# Minibinder substitutions against a Rheinheimera response regulator

The target is a response regulator from Rheinheimera, possibly a single domain of it.

Target sequence: MTVRVLILDDSKICRIFLANYLQDLLPKAQIIQAESGDDAVAQAAKNDIQLAILDYNVPDLTGLLVANKIRQSQPGCELALLTANLMRSVEEQAEESGVRYYRKPITADVTRQILQDSHFI

Starting binder: RTMMERVIAGFPPKEAALLKELVPLIVRGQIDEAEEVVRKSGSQVGAEFFERFMASDEYRQMAADYRNANQ

This is the structural model for those sequences.
Amino acid sequence: MTVRVLILDDSKICRIFLANYLQDLLPKAQIIQAESGDDAVAQAAKNDIQLAILDYNVPDLTGLLVANKIRQSQPGCELALLTANLMRSVEEQAEESGVRYYRKPITADVTRQILQDSHFI
Amino acid sequence: RTMMERVIAGFPPKEAALLKELVPLIVRGQIDEAEEVVRKSGSQVGAEFFERFMASDEYRQMAADYRNANQ
């Protein structure tokens, strides 16, 4: 079974770092990159996604709104919020929504934790 | 290939060349010179890369690994 991971971040640098960490930790994963919330939702509608890693601050939507939309179309998709946004309210909203919250910077350690918590490694 | 080489390879040639110029300056602690390179380039990619380099020891280590491999 191929694991498809959707990553949403409007920063190309963030997407490239995260994609490289994911490939190191899960070499057979197929990585789908999105730079806006609408693009992420569209990709999730077209592809079977097992894990979505979402930044909170994107130009058109919040990452939590995207997570909720993806859950509606793919209820088995693991959801992780990975963001530099340190507001307690964002962390609390993620927790209330059942979306795991992780903090940037994007590192091997945080990427490994997301994959472990999602049971892919 | 080092992780930094893989990251740089994800960019178009002009931006990749800028990052290759920037990494040795950052590793040597020549931060003012690195900022000047970013400023003169006008590159959003360069500015964001510099900012992220300052955010993490892991990114600094990746830059150091790249420099050593390319001496």
């Amino acid at each position: 079974m191929t694991v498809r991971v959707l990553i949403l971040d409007d920063s190309k640098i963030c997407r490239i770092f995260l994609a490289n960490y994911l490939q190191d930790l899960l070499p057979k994963a197929q990585i789908i990159q999105a730079e806006s919330g609408d693009d992420a939702v569209a990709q999730a509608a077209k592809n079977d996604i097992q894990l979505a890693i979402l930044d909170y601050n994107v130009p058109d939507l919040t990452g939590l709104l995207v997570a909720n939309k993806i859950r509606q179309s793919q209820p088995g998709c693991e959801l992780a919020l990975l963001t530099a946004n340190l507001m307690r309210s964002v962390e609390e909203q993620a927790e209330e929504s059942g979306v795991r919250y992780y903090r940037k910077p994007i590192t091997a350690d945080v990427t490994r934790q997301i994959l472990q918590d999602s049971h892919f490694i | 290939r080092t992780m930094m080489e893989r990251v740089i390879a994800g960019f178009p040639p002009k931006e990749a060349a800028l990052l290759k110029e920037l990494v040795p300056l950052i590793v040597r602690g020549q931060i003012d010179e690195a900022e000047e390179v970013v400023r003169k380039s006008g590159s959003q990619v360069g500015a964001e890369f510099f900012e992220r380099f300052m955010a993490s020891d892991e990114y600094r280590q990746m830059a150091a690994d790249y420099r050593n491999a390319n001496q």

All structures and binding changes here are computed predictions, not laboratory measurements.

## Glycine 10 to glutamate

Our model suggests that changing binder glycine 10 to glutamate leaves recognition about the same. Neither this first-helix variant nor the starting design docks convincingly, so there are no reliable contacts to compare. The starting design remains the reference.

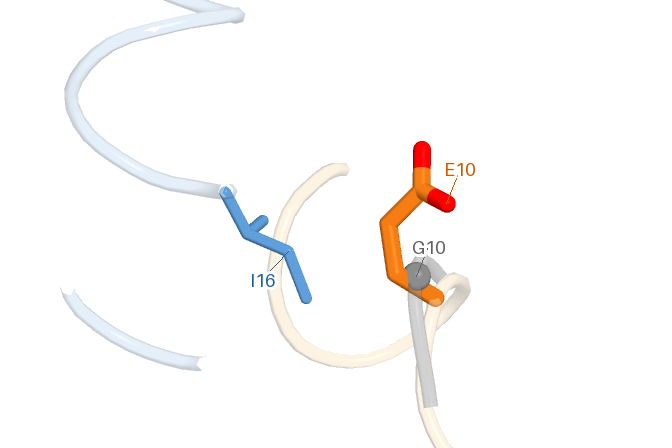
Glycine 10 to glutamate near target Ile16, with the old residue gray, the new one orange and target residues blue. Only one of the repeated predictions is pictured each time, with dashes for its possible hydrogen bonds; the text follows the consensus of the predictions, so the two can differ.

## Glutamate 48 to aspartate and phenylalanine 50 to methionine

Glutamate 48 to aspartate with phenylalanine 50 to methionine brings a predicted gain in complex formation. A credible pose emerges in which Asp48, in the binder's fourth helix, hydrogen-bonds to target Ser11 and rests against Ile13. Met50 makes no consistent target contact but could act through the binder's fold, so neither substitution gets sole credit. This variant becomes the reference.

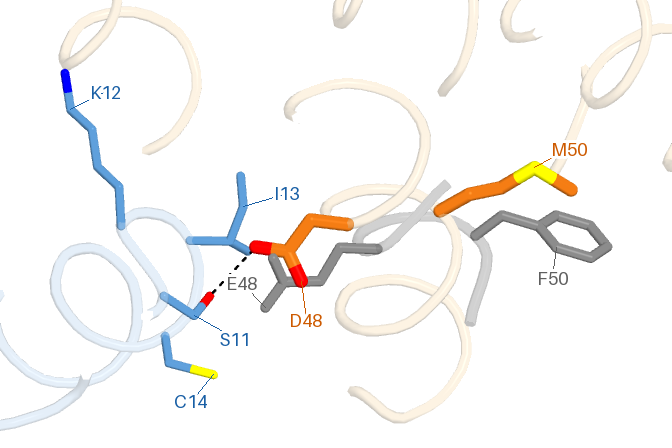
Glutamate 48 to aspartate and phenylalanine 50 to methionine, with target Ser11, Lys12, Ile13 and Cys14.

## Serine 56 to alanine and glutamate 58 to aspartate

The predicted effect of serine 56 to alanine with glutamate 58 to aspartate is unfavorable. In the reference, the binder's loop residue Ser56 touches target Phe17, while Glu58 in the fifth helix packs against and hydrogen-bonds to target Tyr21. The variant has no reliable pose. Shorter Asp58 may fail to reach the tyrosine, though either substitution could be responsible.

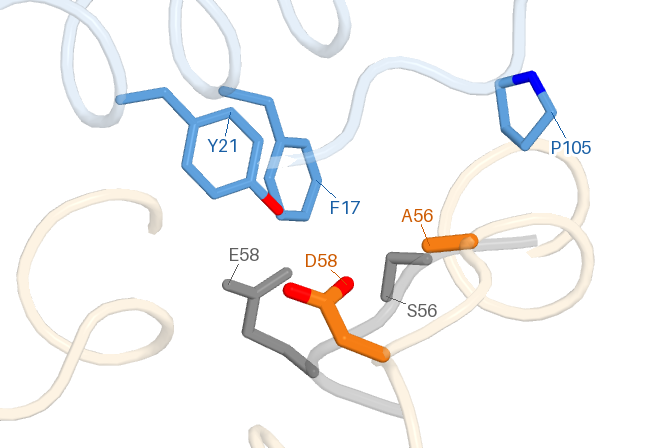
Serine 56 to alanine and glutamate 58 to aspartate, laid onto the earlier pose, with target Phe17, Tyr21 and Pro105.

## Valine 7 to isoleucine

In the valine 7 to isoleucine variant, predicted recognition is poorer. Binder Val7, in the first helix, sits against target Ile16 and Phe17, whereas the variant finds no convincing pose. The space may be too snug for an extra carbon.

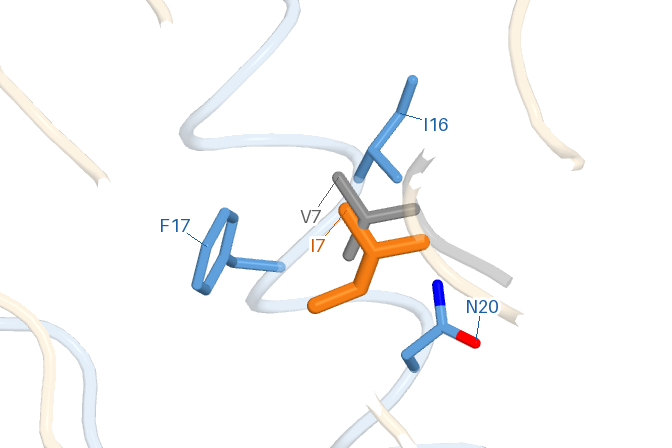
Valine 7 to isoleucine, with target Ile16, Phe17 and Asn20.

## Methionine 4 to tyrosine

When you change methionine 4 to tyrosine, predicted affinity falls sharply. Binder Met4 lies on target Phe17, and replacing it leaves the docking uncertain. A rigid ring with a hydroxyl probably fits less easily than flexible, nonpolar methionine.

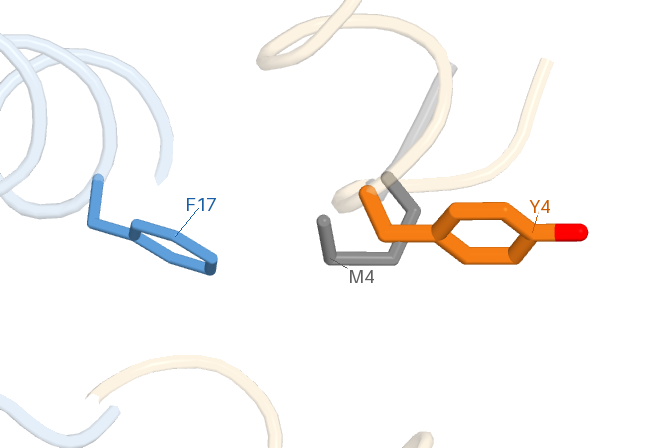
Methionine 4 to tyrosine, with target Phe17.

## Glutamate 58 to methionine

The glutamate 58 to methionine variant is predicted to be strongly affinity-lowering. Methionine cannot reproduce the carboxylate's hydrogen bond to target Tyr21, and no dependable pose remains. Together with the aspartate variant, this suggests that the current reference needs both glutamate's reach and its polar tip.

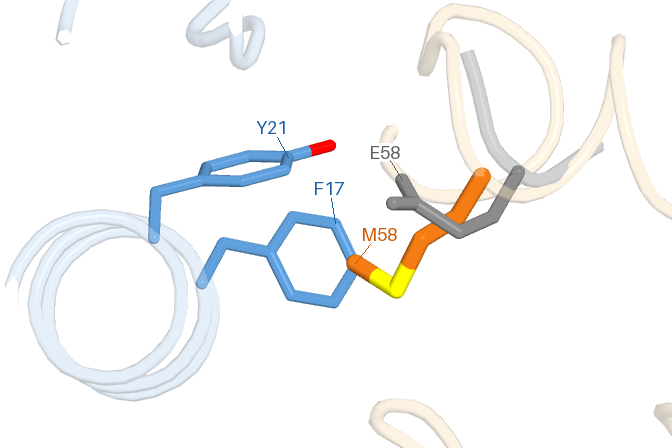
Glutamate 58 to methionine, with target Phe17 and Tyr21.

## Arginine 52 to leucine

Our model suggests that arginine 52 to leucine greatly enhances recognition. Arg52, in the binder's fourth helix, lies on target Ile13 and Cys14 with its positive charge near target Lys104. Leucine keeps both packing contacts and adds Phe17, which binder Phe49 now also meets. Removing repulsion while covering a hydrophobic patch likely outweighs the loss of the Asp48 hydrogen bond and of binder Ser56 and Asp57 packing on target Phe17 and Thr107, respectively. This variant becomes the reference.

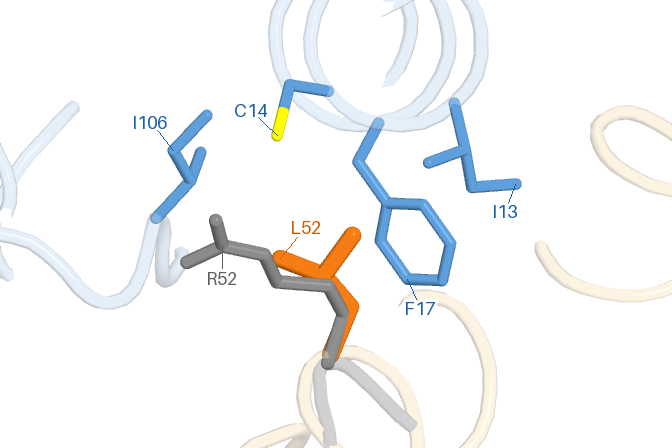
Arginine 52 to leucine, with the old binder laid onto the new pose beside target Ile13, Cys14, Phe17 and Ile106.

## Phenylalanine 11 to isoleucine

Phenylalanine 11 to isoleucine makes little difference to predicted complex formation. Binder Phe11, in a loop, covers target Lys12, Ile13 and Ile16, while isoleucine only grazes the latter two. Other contacts may compensate: binder Val7 reaches target Ile13, Glu51 meets target Pro105, and Asp48 regains its bond to target Ser11. The reference keeps phenylalanine.

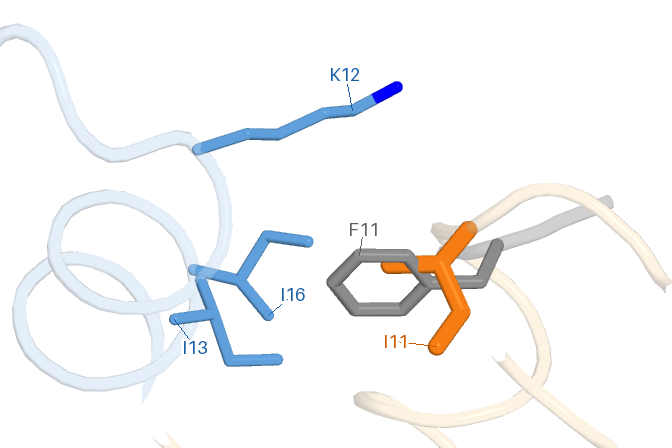
Phenylalanine 11 to isoleucine, with target Lys12, Ile13 and Ile16.

## Leucine 52 to phenylalanine and aspartate 57 to glutamate

The predicted effect of leucine 52 to phenylalanine with aspartate 57 to glutamate is very unfavorable. Phe52 keeps leucine's partners and adds target Ile106. Binder Asp57 sits near the like-charged target Asp109, whereas Glu57 has no stable contact. Binder Glu58 bonds to target Tyr21 again, but the first helix loses its Met3 contact with target Phe17 and its hydrogen bonds to target Asn20 and Lys12. The ring may displace that helix, although the two substitutions are not separated.

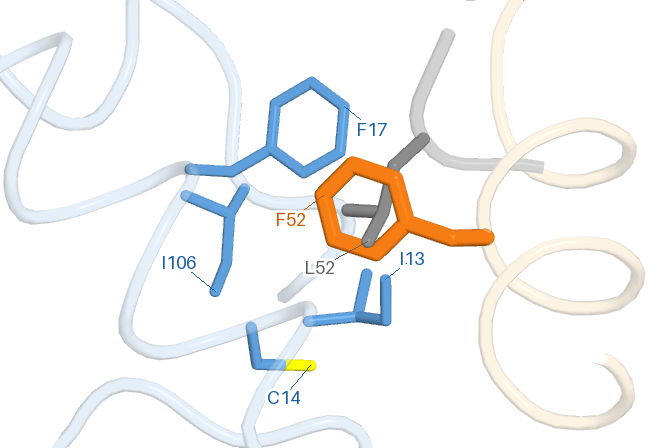
Leucine 52 to phenylalanine, with target Ile13, Cys14, Phe17 and Ile106.

## Phenylalanine 11 to leucine

In the phenylalanine 11 to leucine variant, predicted recognition is essentially intact. Of phenylalanine's partners, leucine retains only target Ile16. Binder Gly10 loses its backbone hydrogen bond to target Lys12, while Asp48 recovers its bond to target Ser11. Position 11 appears tolerant of smaller hydrophobic residues, and the reference is unchanged.

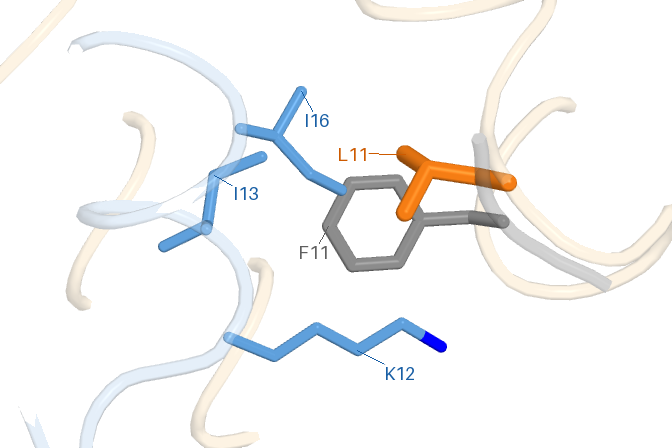
Phenylalanine 11 to leucine, with target Lys12, Ile13 and Ile16.

## Methionine 3 to leucine and serine 56 to glutamate

When you combine methionine 3 to leucine with serine 56 to glutamate, predicted affinity drops steeply. Like Met3, binder Leu3 contacts target Phe17, Asn20 and Tyr21. Ser56 only brushes target Tyr21, whereas Glu56 lies on target Pro105. Despite gains elsewhere, binder Leu52 leaves target Ile13, Phe49 leaves target Phe17 and Gly10 loses its backbone bond. Either substitution could be disturbing the central packing.

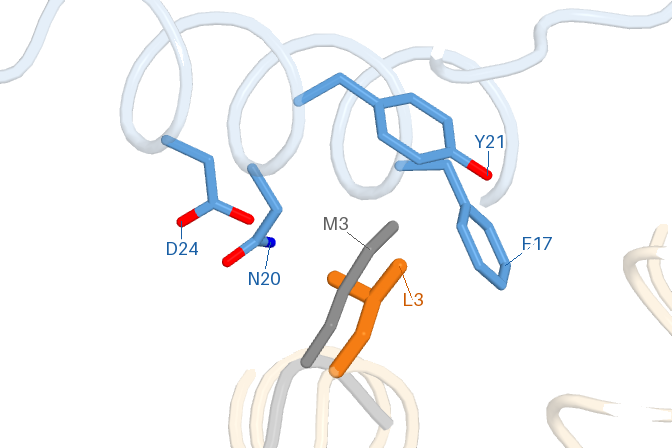
Methionine 3 to leucine, with target Phe17, Asn20, Tyr21 and Asp24.

## Serine 56 to phenylalanine

The serine 56 to phenylalanine variant is predicted to be affinity-lowering. The ring reaches target Lys104 and Pro105, and binder Glu58 and Tyr59 also meet that proline. However, binder Met4 loses target Phe17, Asp48 loses target Ile13 and Gly10 loses its backbone bond. Bulk here seems to draw the binder toward the target's loop at the expense of more useful contacts.

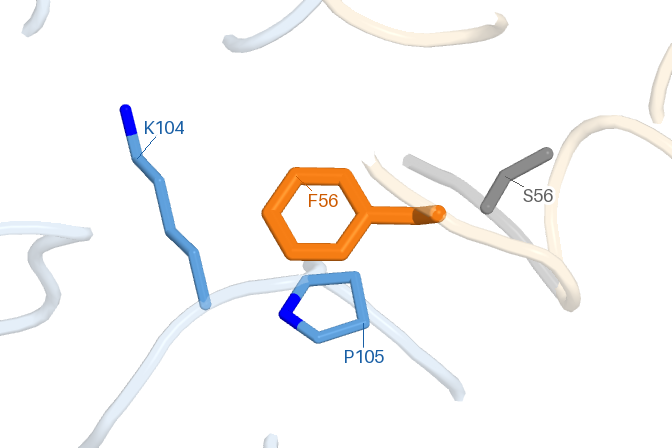
Serine 56 to phenylalanine, with the old binder laid onto the new pose beside target Lys104 and Pro105.

## Methionine 3 to phenylalanine and serine 56 to arginine

Our model suggests that methionine 3 to phenylalanine with serine 56 to arginine severely hinders recognition. Binder Phe3 keeps methionine's partners, and Arg56 extends to target Pro105 and Thr107. Binder Arg6 loses its bond to target Asn20, while Leu52 and Ala55 lose target Cys14 and Pro105, respectively. This fits a penalty for enlarging residue 56, though Phe3 may contribute.

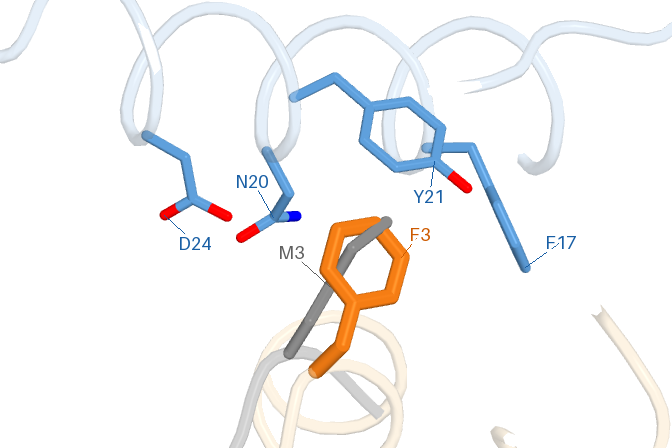
Methionine 3 to phenylalanine, with target Phe17, Asn20, Tyr21 and Asp24.

## Valine 7 to serine

Valine 7 to serine brings a predicted loss in complex formation. Serine still touches target Phe17 and hydrogen-bonds to Asn20, but gives up Ile16. Binder Arg6 loses its own bond to that asparagine, and Met4 comes off target Phe17. With isoleucine also unfavorable earlier, the site seems to prefer a hydrophobic residue of valine's size.

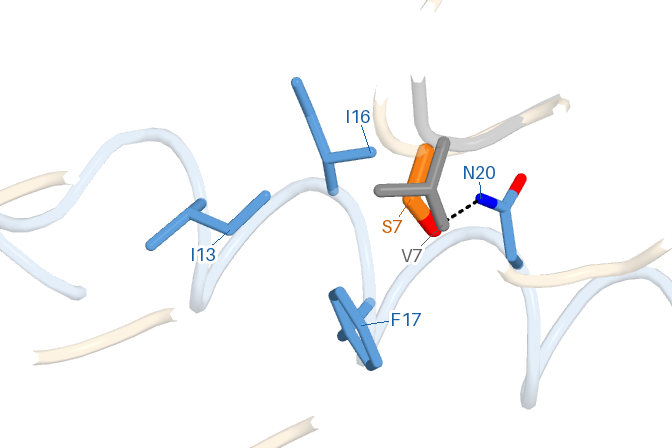
Valine 7 to serine, with target Ile13, Ile16, Phe17 and Asn20.

## Leucine 52 to glutamine

The predicted effect of leucine 52 to glutamine is strongly unfavorable. Glutamine keeps target Ile13 and Phe17, loses Cys14 and hydrogen-bonds to the backbone of Ile106. Binder Glu58 also bonds to target Tyr21. These bonds probably cannot repay the cost of burying a polar amide in a hydrophobic patch.

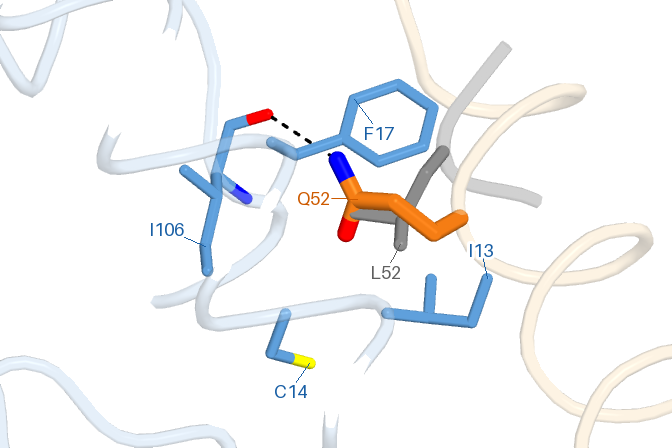
Leucine 52 to glutamine, with target Ile13, Cys14, Phe17 and Ile106.

## Glycine 10 to glutamate

In the glycine 10 to glutamate variant of the current reference, predicted recognition is better. Binder Glu10 preserves the backbone hydrogen bond to target Lys12 and adds packing against Ile16. Glutamate also favors helices more than glycine does. The same substitution was neutral in the starting design, perhaps because it needs an established pose to help. This variant becomes the reference.

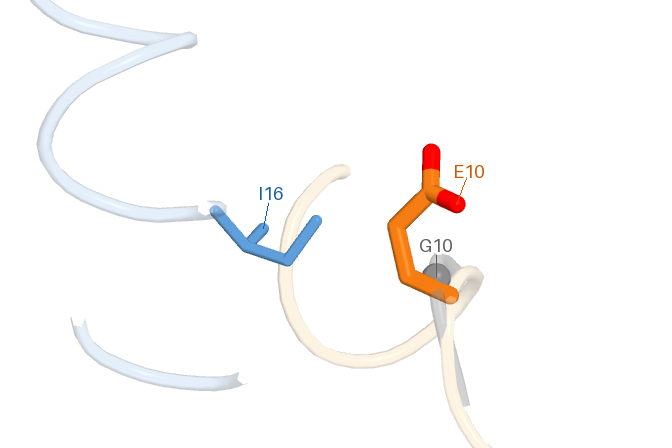
Glycine 10 to glutamate, with target Ile16.

## Leucine 52 to phenylalanine and serine 56 to asparagine

When you combine leucine 52 to phenylalanine with serine 56 to asparagine, predicted affinity falls a long way. Phe52 adds no partners, since leucine in this reference already reaches target Ile106. Residue 56 trades its light touch on target Tyr21 for Pro105. New contacts form elsewhere, but binder Phe49 loses target Phe17 and Ala55 loses target Pro105. Either larger side chain could be unseating the fourth helix, and neither is kept.

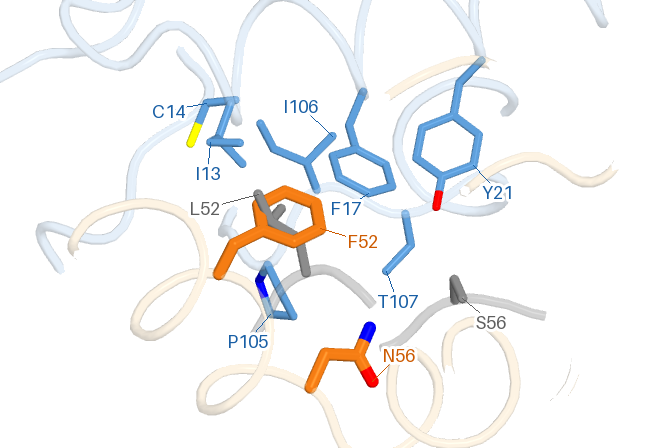
Leucine 52 to phenylalanine and serine 56 to asparagine, with target Ile13, Cys14, Phe17, Tyr21, Pro105, Ile106 and Thr107.

## Final design and target preferences

The best design carries glycine 10 to glutamate, glutamate 48 to aspartate, phenylalanine 50 to methionine and arginine 52 to leucine. It has a confidently modelled interface and is predicted to bind far better than the start.

Final binder: RTMMERVIAEFPPKEAALLKELVPLIVRGQIDEAEEVVRKSGSQVGADFMELFMASDEYRQMAADYRNANQ

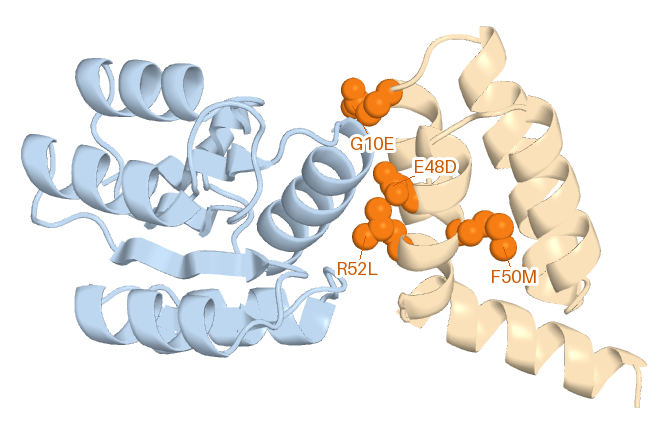
The final complex, with the target pale blue, the binder pale orange and side chains that differ from the start as orange spheres.

The predictions favor close hydrophobic packing around target Ile13, Cys14, Ile16, Phe17 and Ile106. The binder's fourth helix supplies Leu52, supported by Asp48, Phe49 and Ala55. Its first helix supplies flexible Met3 and Met4 and compact Val7. At the edge, binder Arg6 hydrogen-bonds to target Asn20 and forms a salt bridge with Asp24, while binder Glu10 engages target Lys12 and Ile16. Binder position 11 accepts phenylalanine, leucine or isoleucine.

The predictions disfavor charged or polar residues at binder position 52, tyrosine at 4, a larger or polar residue at 7, and bulk at 56. Phenylalanine at 52 and replacements for Met3 also fare poorly, though only tested in pairs. Glu58 matters in the early pose but is not among the final contacts. Extra contacts tend not to help when they come at the expense of the central packing.